The target was the bacterial protein YmcA.

Target sequence: MTYSKAEILQAAEKLKQQLENTEEIQFYKLAEEKINANKKVAAKVAQIKALQKEAVNLEHYQKYEAMKLTEKKIDQVQAEIDNLPIVAEFRRAQAEANELLQSVTKEINVEVSESAD

Starting minibinder sequence: KTSARSRARAEKIARKAVRAVREALRRKKAGRGDSTDEEEKYALKALLEALKEVVGEIFGDNGFFLDFSFFEFLSRLL

The two are predicted to dock like this:
């Protein structure tokens, strides 16, 4: 027996719509919009990315003392990001959305087990 | 509090998705007898793979802020 991939994709699309209607996913999408618009966050993320590239280059040229200093700078900027209230809001929204999605996945597996006869 | 309501909502959503898959399998197997557990497991695995794509759409471009790997969690279940 083969079944159409289109029918499974239709079931997945209905699942997506149900998820998007939840408070958890709506809250996440709003938090995402806010953090993507925050210029202070964007500047700090760009700073970390530049420092990460610098650390990779320093490792390549075996300049391990300078690499360690660069990694400390990365840790400092990450701490600055974590202290921003908008980032704390985003991480909480992300955690709640992830908990919902993990619960959906777990319950699908439970339903599979209960159908065995 | 919110986790209890969230679990109840997740159960309802999951049951709807599983039911849709089971109904699709029954339509395709009319006149053949009972479906096998292997066929149902395969179809539900395909639903879980599609869910991975939905999760990717939801969490998209903000991977820098993810502290845990939902994709790794899904991979263990598949």
């Amino acid at each position: 027996m083969t079944y159409s991939k289109a029918e499974i994709l239709q079931a997945a699309e209905k699942l997506k719509q149900q998820l998007e209607n939840t408070e958890e996913i709506q809250f996440y999408k709003l938090a995402e919009e806010k953090i993507n618009a925050n210029k202070k966050v964007a500047a700090k993320v760009a700073q970390i990315k530049a420092l990460q590239k610098e650390a990779v280059n320093l490792e390549h040229y075996q300049k391990y003392e300078a690499m360690k200093l660069t990694e400390k700078k990365i840790d400092q900027v990450q701490a600055e990001i974590d202290n921003l209230p908008i980032v704390a809001e985003f991480r909480r929204a992300q955690a709640e959305a992830n908990e919902l999605l993990q619960s959906v996945t777990k319950e699908i597996n439970v339903e599979v087990s209960e159908s065995a006869d | 509090k919110t986790s209890a309501r969230s679990r109840a909502r997740a159960e309802k959503i999951a049951r709807k998705a599983v039911r849709a898959v089971r109904e699709a399998l029954r339509r395709k197997k009319a006149g053949r007898g009972d479906s096998t557990d292997e066929e149902e497991k395969y179809a539900l695995k395909a639903l879980l793979e599609a869910l991975k794509e939905v999760v990717g759409e939801i969490f998209g471009d903000n991977g820098f802020f993810l502290d845990f790997s939902f994709f790794e969690f899904l991979s263990r279940l598949l």

All structures and binding effects described here were computed, and would need confirming by experiment.

Round 1 introduced p.Lys41His + p.Ala50Leu, which seemed to leave predicted affinity higher than that of the starting design. In the binder's second helix, Lys41 had lacked a steady partner, whereas His41 lay against target Val112, Ser115 and Ala116, hydrogen bonding to Ser115 and the Val112 backbone. Binder Ala50 had only grazed target Ala12, while Leu50 reached Ile8, Leu9 and Ala12. Either the polar anchor or the fuller hydrophobic packing could have supplied the gain. Both mutations were kept, and this design became the parent, the best so far and the basis for further changes.

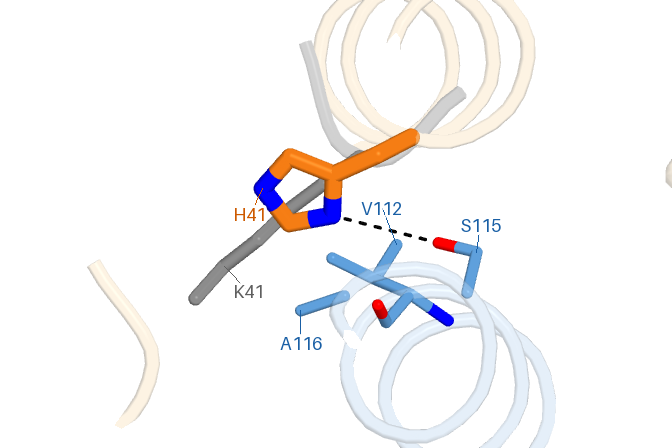
The site of p.Lys41His, with the old side chain in gray, the new one in orange, and target Val112, Ser115 and Ala116 in blue. Throughout, dashed lines are the polar contacts of just the one model drawn; the description keeps to bonds found in a majority of the models.

For p.Ala43Ile + p.Glu57Ala in round 2, the prediction was greatly weakened binding relative to the parent. In the second helix, Ala43 had rested against target Tyr3, and Glu57 had formed a salt bridge with target Lys16. The variant could not be placed reliably on the target. Crowding by the branched isoleucine and loss of the charge pair were both plausible causes, and neither mutation was kept.

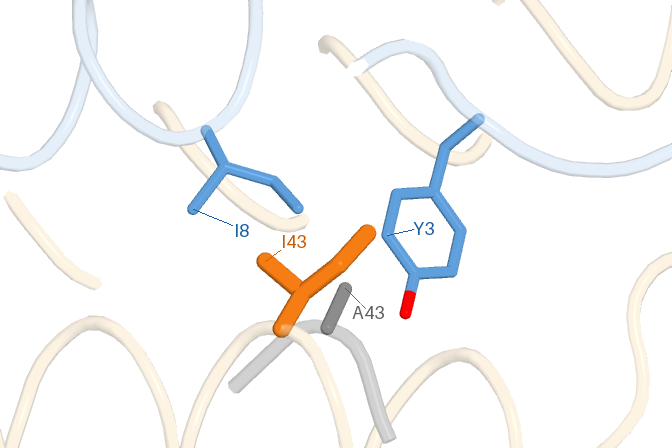
Binder mutation p.Ala43Ile beside target Tyr3 and Ile8.

Carrying p.Ala10Gly + p.Ala24Ile, the modelled complex of round 3 appeared more stable than the parent's. In the first helix, Ala10 had packed against target Ser103 and Val104, which Gly10 merely brushed, while Ile24 preserved the alanine's contact with target Glu7. Nearby, binder Arg7 gained packing and a backbone hydrogen bond with target Ser103. Removing a methyl group may have let the helix settle closer, although the larger isoleucine could also have contributed. Both mutations were carried forward.

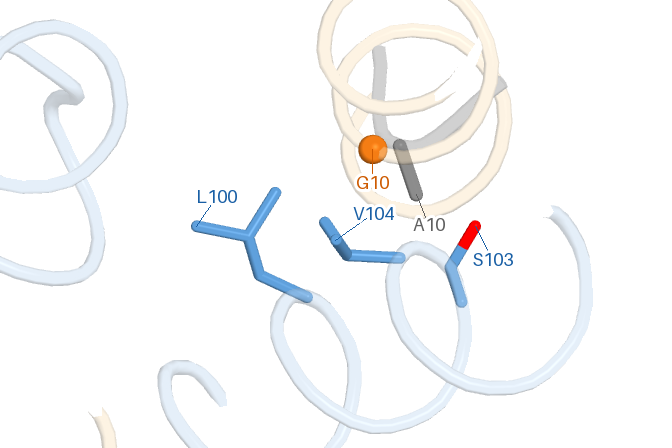
Binder mutation p.Ala10Gly with target Leu100, Ser103 and Val104.

Round 4 tested p.Ser6Glu. Predicted affinity worsened sharply. Ser6, early in the first helix, had hydrogen bonded to target Glu24. Its replacement put a negative charge close to target Glu24, Glu96 and Glu99, so a favorable bond had probably given way to repulsion from an acidic patch. The serine stayed.

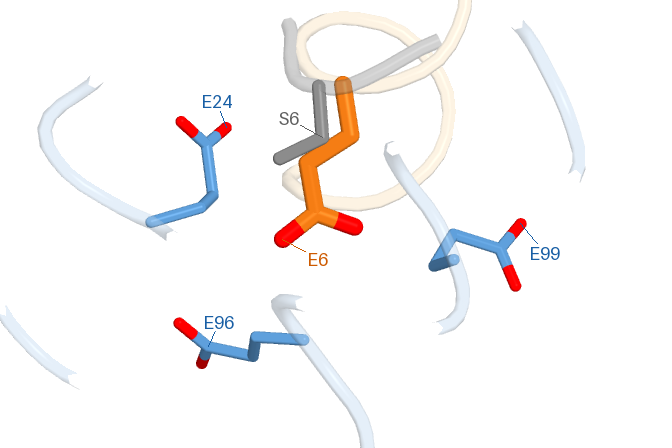
Binder mutation p.Ser6Glu with target Glu24, Glu96 and Glu99.

In round 5, p.Arg15Lys + p.Leu44Thr seemed to leave computed affinity far lower, and the pair was discarded. Arg15 in the first helix had formed a salt bridge with target Glu107, and Leu44 in the second had lain against target Glu111 and Val112. No dependable bound structure emerged. Lysine preserved the charge, whereas threonine was shorter, more polar and less suited to a helix than leucine, making position 44 the likelier but unproven source of the loss.

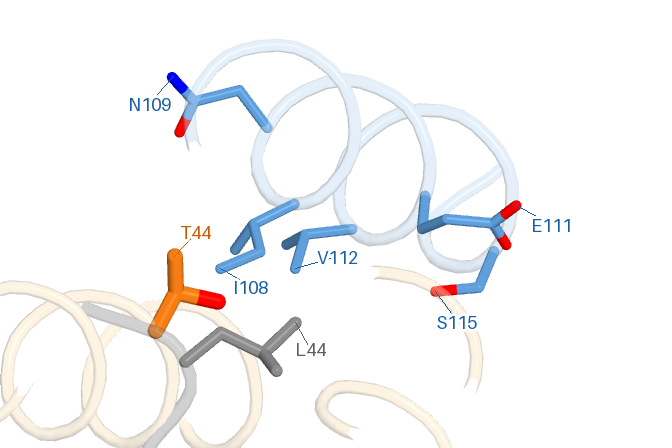
Binder mutation p.Leu44Thr with target Ile108, Asn109, Glu111, Val112 and Ser115.

For p.Ala14Met in round 6, binding was predicted to be much weaker than the parent's. Ala14 had tucked its methyl group from the first helix against target Val104, Glu107 and Ile108. With methionine there, the binder found no convincing position on the target, which suggested that the space was too tight for a long side chain. Alanine was retained.

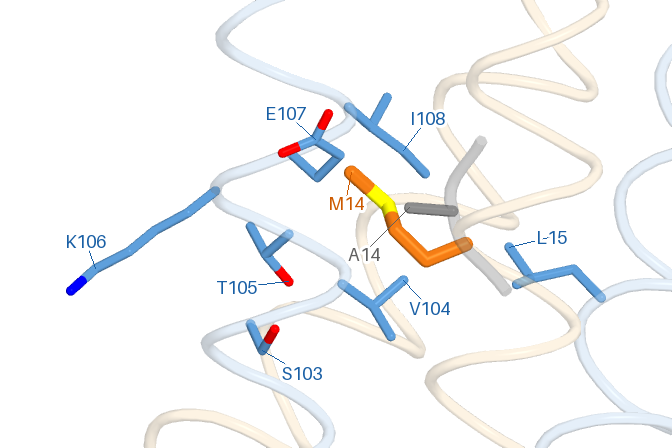
The p.Ala14Met variant laid onto the parent's pose, with target residues including Val104, Glu107 and Ile108.

With p.Arg9His in round 7, the modelled complex appeared about as stable as the parent's. Both side chains reached from the first helix to target Thr22 and Leu100, but the arginine's salt bridge to target Glu24 became a hydrogen bond. Preserved packing and a polar partner for the glutamate were apparently enough. The parent was unchanged.

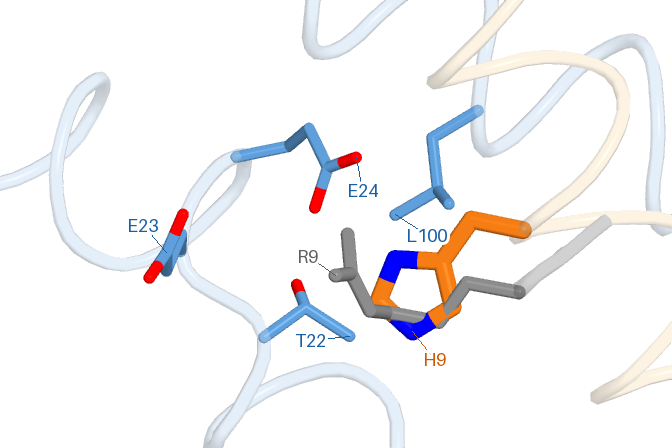
Binder mutation p.Arg9His with target Thr22, Glu23, Glu24 and Leu100.

Round 8 brought p.Leu25Arg + p.Lys45Pro. Expected affinity fell steeply. Leu25 in the first helix had leaned on target Tyr3, while Lys45 in the second had scarcely reached target Val112. The variant's binding arrangement remained uncertain. Proline, lacking a backbone amide hydrogen, may have disrupted the second helix, or the charged arginine may have spoiled a hydrophobic contact. Both mutations were dropped.

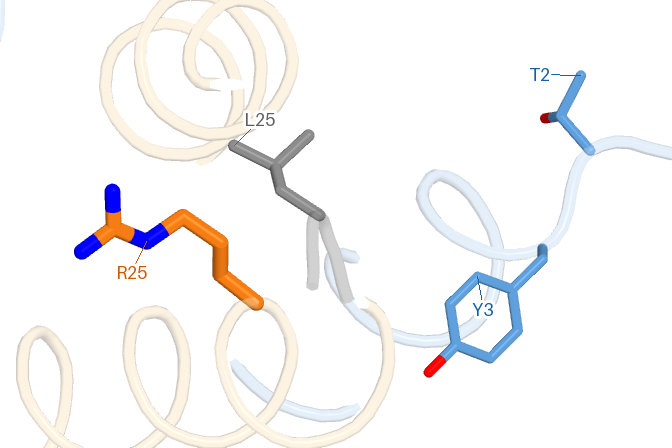
Binder mutation p.Leu25Arg beside target Thr2 and Tyr3.

In round 9, p.Val54Ile seemed to leave predicted affinity higher. This second-helix position packed against target Lys16 both before and after the change. The extra carbon may have fitted better along the nonpolar stem of the lysine, but the contacts, which included losses elsewhere, did not clearly explain the gain. Ile54 became part of the parent.

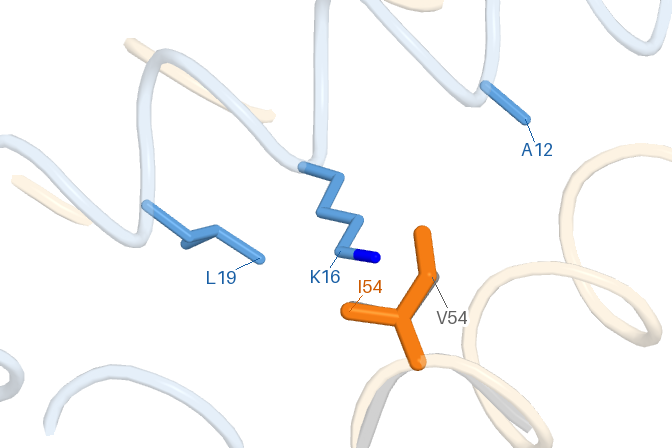
Binder mutation p.Val54Ile with target Ala12, Lys16 and Leu19.

For p.Glu11Arg + p.Arg76Ser in round 10, computed binding was essentially unchanged. Glu11 in the first helix had sat near the like charge of target Glu107. Arg11 packed against that glutamate and kept the backbone hydrogen bond to target Ser103. In the third helix, Arg76 had only skimmed target Asn98 and Gln102, and Ser76 had no lasting contact. The apparent repulsion at position 11 had perhaps cost little, and the pair was not adopted.

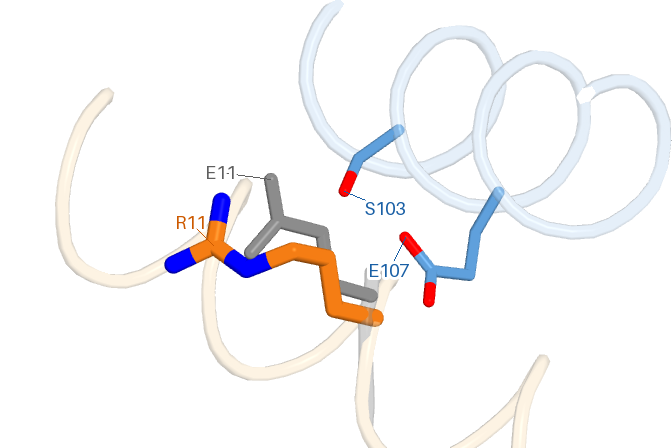
Binder mutation p.Glu11Arg beside target Ser103 and Glu107.

Carrying p.Leu48Arg + p.Phe73Leu, the predicted complex of round 11 appeared roughly as stable as the parent's. Leu48 in the second helix had touched target Ile108 and Asn109. Arg48 lay along target Ile108 and Val112 and hydrogen bonded to Asn109, its long stem plausibly standing in for leucine. In the third helix, the change at position 73 traded contact with target Asn98 for Leu101 and Gln102. Neither mutation was kept.

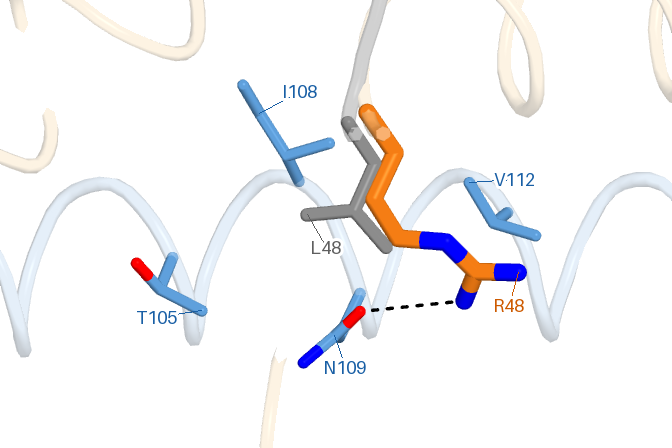
Binder mutation p.Leu48Arg with target Thr105, Ile108, Asn109 and Val112.

Round 12 tested p.Ala43Ile + p.Glu57Asn. Predicted affinity worsened greatly, and the parent stood. Binder Ile43 met target Ile8 where alanine had met Tyr3, and binder Val21 lost its own contact with Ile8. Binder Asn57 offered nothing steady in place of the salt bridge to target Lys16. As in round 2, added bulk at position 43 came together with lost charge at 57, so their effects could not be separated.

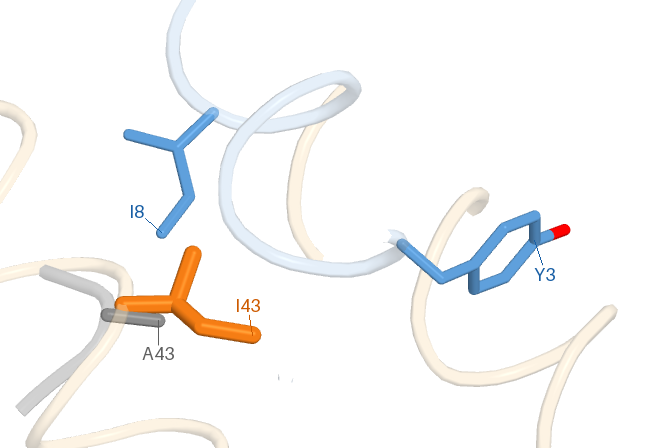
Target Tyr3 and Ile8 around binder mutation p.Ala43Ile.

In round 13, p.Ala46Glu + p.Leu48Arg seemed to leave computed affinity about where it was. Within the second helix, Glu46 packed against target Ile8, which alanine had hardly reached. Arg48 again kept the leucine's contact with target Ile108, added Val112 and hydrogen bonded to Asn109. These sites apparently tolerated long, charged side chains, but the added contacts brought no net benefit and the pair was set aside.

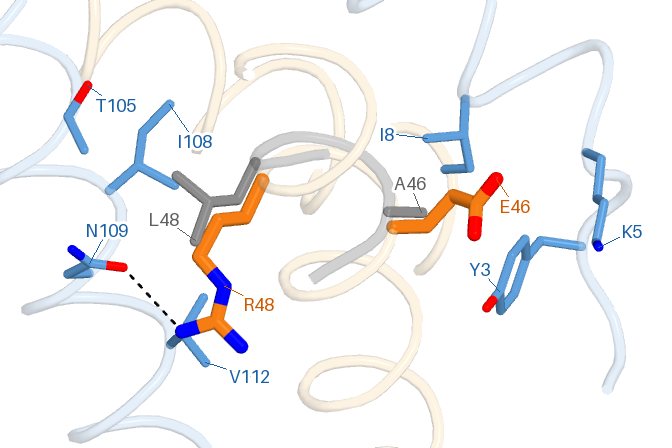
Binder mutations p.Ala46Glu + p.Leu48Arg, with target residues including Ile8, Ile108, Asn109 and Val112.

For p.Leu66Arg + p.Arg76Ser in round 14, the prediction was improved binding relative to the parent. Leu66, in the loop after the second helix, had rested on target Phe90, whereas Arg66 only grazed target Arg91 and Gln94. Ser76 again gave up faint contacts with target Asn98 and Gln102. These local changes did not explain the gain, though new packing elsewhere suggested a shift in fit: binder Ile54, Ile58 and Phe64 met target Ala12, Leu101 and Ile48, respectively. Neither mutation was tested alone, and both were carried forward.

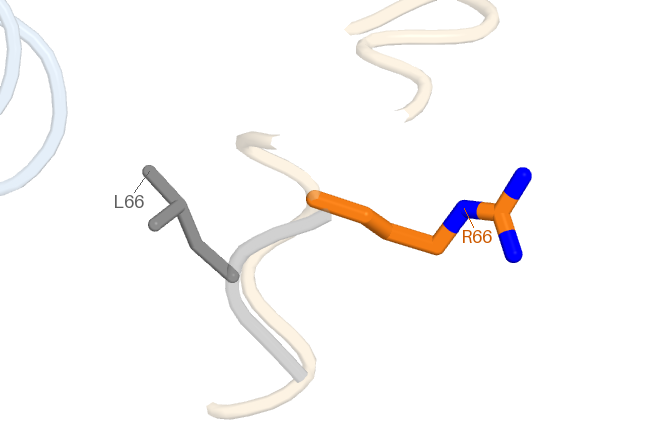
The site of p.Leu66Arg, with the old binder laid onto the new pose and no target residue near enough to draw.

With p.Arg15Gln + p.Lys28Gly in round 15, the modelled complex appeared about as stable as the parent's. In the first helix, Gln15 replaced the salt bridge to target Glu107 with a hydrogen bond and packing. Gly28 lost the lysine's salt bridge to target Glu7, while binder Lys29 and Glu39 picked up contacts with target Thr2. The charge pairs were thus either dispensable or compensated for. The parent was retained.

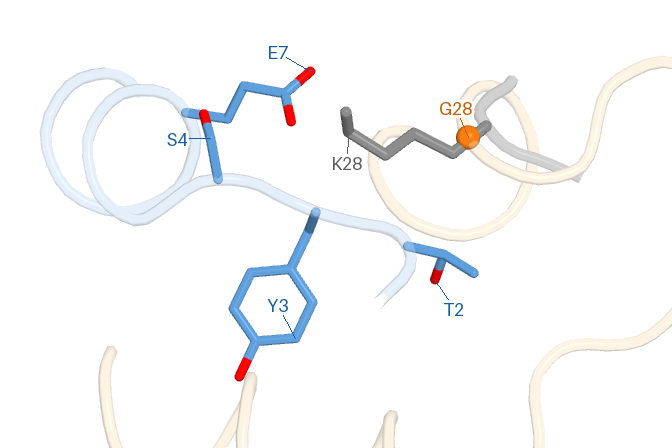
Binder mutation p.Lys28Gly with target Thr2, Tyr3, Ser4 and Glu7.

Round 16 introduced p.His41Trp + p.Leu50Phe. Expected affinity worsened. Binder Trp41 still touched target Val112, but lost the histidine's hydrogen bonds and its packing against Ser115 and Ala116. Binder Phe50 met target Ile8, Leu9 and Ala12 just as leucine had. The contacts pointed toward position 41, although a poorer fit of the rigid ring at 50 could not be excluded. Both mutations were rejected.

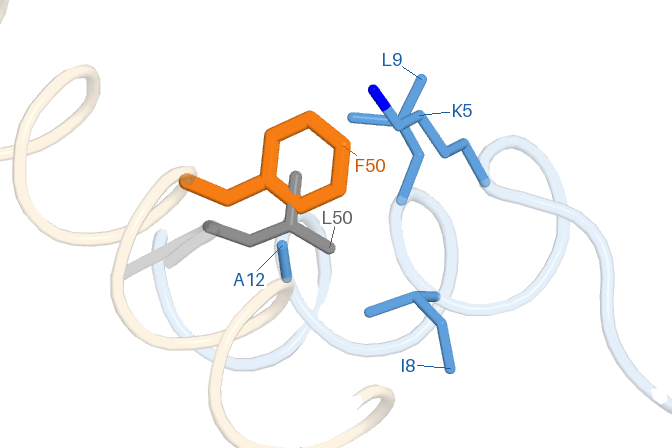
Binder mutation p.Leu50Phe with target Lys5, Ile8, Leu9 and Ala12.

In round 17, p.Ala14Gly seemed to leave predicted affinity much as it was. Glycine only brushed target Val104, Glu107 and Ile108, where alanine had packed, and other first-helix contacts rearranged. Taken with round 6, this suggested that smallness mattered more at binder position 14 than the methyl group itself. The parent kept its alanine.

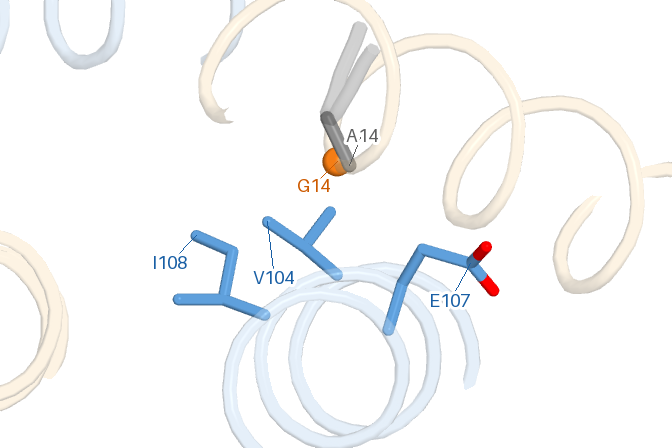
Binder mutation p.Ala14Gly with target Val104, Glu107 and Ile108.

For p.Ala20Asp + p.Lys28Gln in round 18, computed binding was about level with the parent's. Position 20 in the first helix remained peripheral, with alanine skimming target Ala11 and aspartate skimming Ala11 and Lys14. Binder Gln28 turned the salt bridge with target Glu7 into a hydrogen bond, again suggesting that a positive charge was optional there. Neither mutation was adopted.

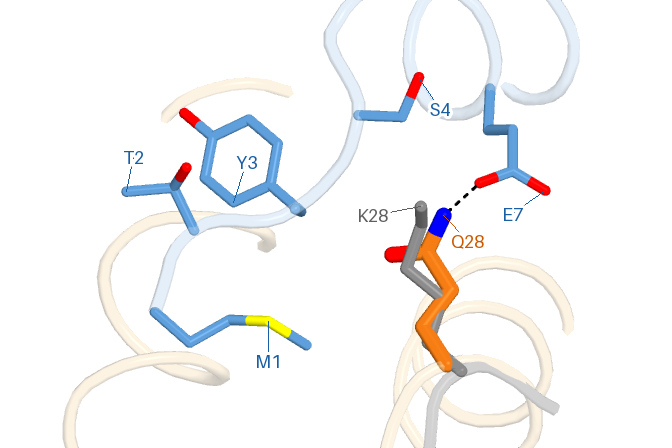
Binder mutation p.Lys28Gln with target Met1, Thr2, Tyr3, Ser4 and Glu7.

Carrying p.Arg7Leu + p.Ile58Pro, the complex of round 19 was predicted to be far less stable than the parent's. Arg7 in the first helix had formed a salt bridge with target Glu99 and contacted Ser103, while Ile58 in the second had nestled among target Leu19, Ile25 and Leu101. No trustworthy bound arrangement was found. Leucine could not supply the charge, and proline probably both reduced hydrophobic packing and distorted the helix, so either might have been responsible. Both were discarded.

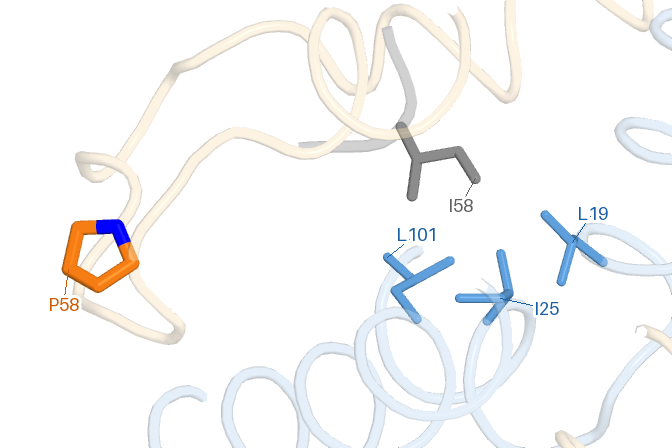
The variant bearing p.Ile58Pro laid onto the parent's pose, with target Leu19, Ile25 and Leu101.

The best design overall came from round 14 and was predicted to bind far better than the start. It carried p.Ala10Gly + p.Ala24Ile + p.Lys41His + p.Ala50Leu + p.Val54Ile + p.Leu66Arg + p.Arg76Ser.

Final sequence: KTSARSRARGEKIARKAVRAVREILRRKKAGRGDSTDEEEHYALKALLELLKEIVGEIFGDNGFFRDFSFFEFLSSLL

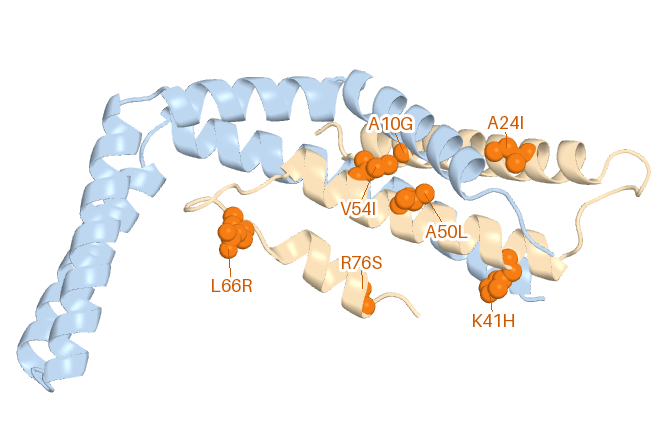
The whole final complex, with the target in pale blue, the binder in pale orange, and side chains that differ from the start as orange spheres.

The predictions favored a binder with a broad hydrophobic face. Binder Leu47, Leu50, Leu51, Ile54, Ile58 and Phe59 covered target surfaces that included Ile8, Ala12, Leu15, Leu19, Leu101 and Ile108. Binder Phe64 and Phe65 reached the patch around target Val45 and Ile81, and binder Phe70 and Phe73 lay against target Gln102 and Thr105, although most of these positions were never varied. Isoleucine was preferred to valine at binder position 54. Gains also came from pairs: a hydrogen-bonding histidine at 41 with leucine at 50, glycine at 10 with isoleucine at 24, and arginine at 66 with serine at 76.

Around that face, the predictions favored a small residue at binder position 14 and a hydrogen-bond donor such as serine at 6, while positions 9, 11, 15, 28 and 48 accepted certain polar or charged alternatives. They argued against bulk at 14, negative charge at 6, and larger aromatics at 41 and 50 together. On the evidence of paired mutations, they also favored keeping the small Ala43, the hydrophobic Leu25 and Leu44, and the salt bridges from binder Arg7 and Glu57 to target Glu99 and Lys16, and avoiding proline in the second helix.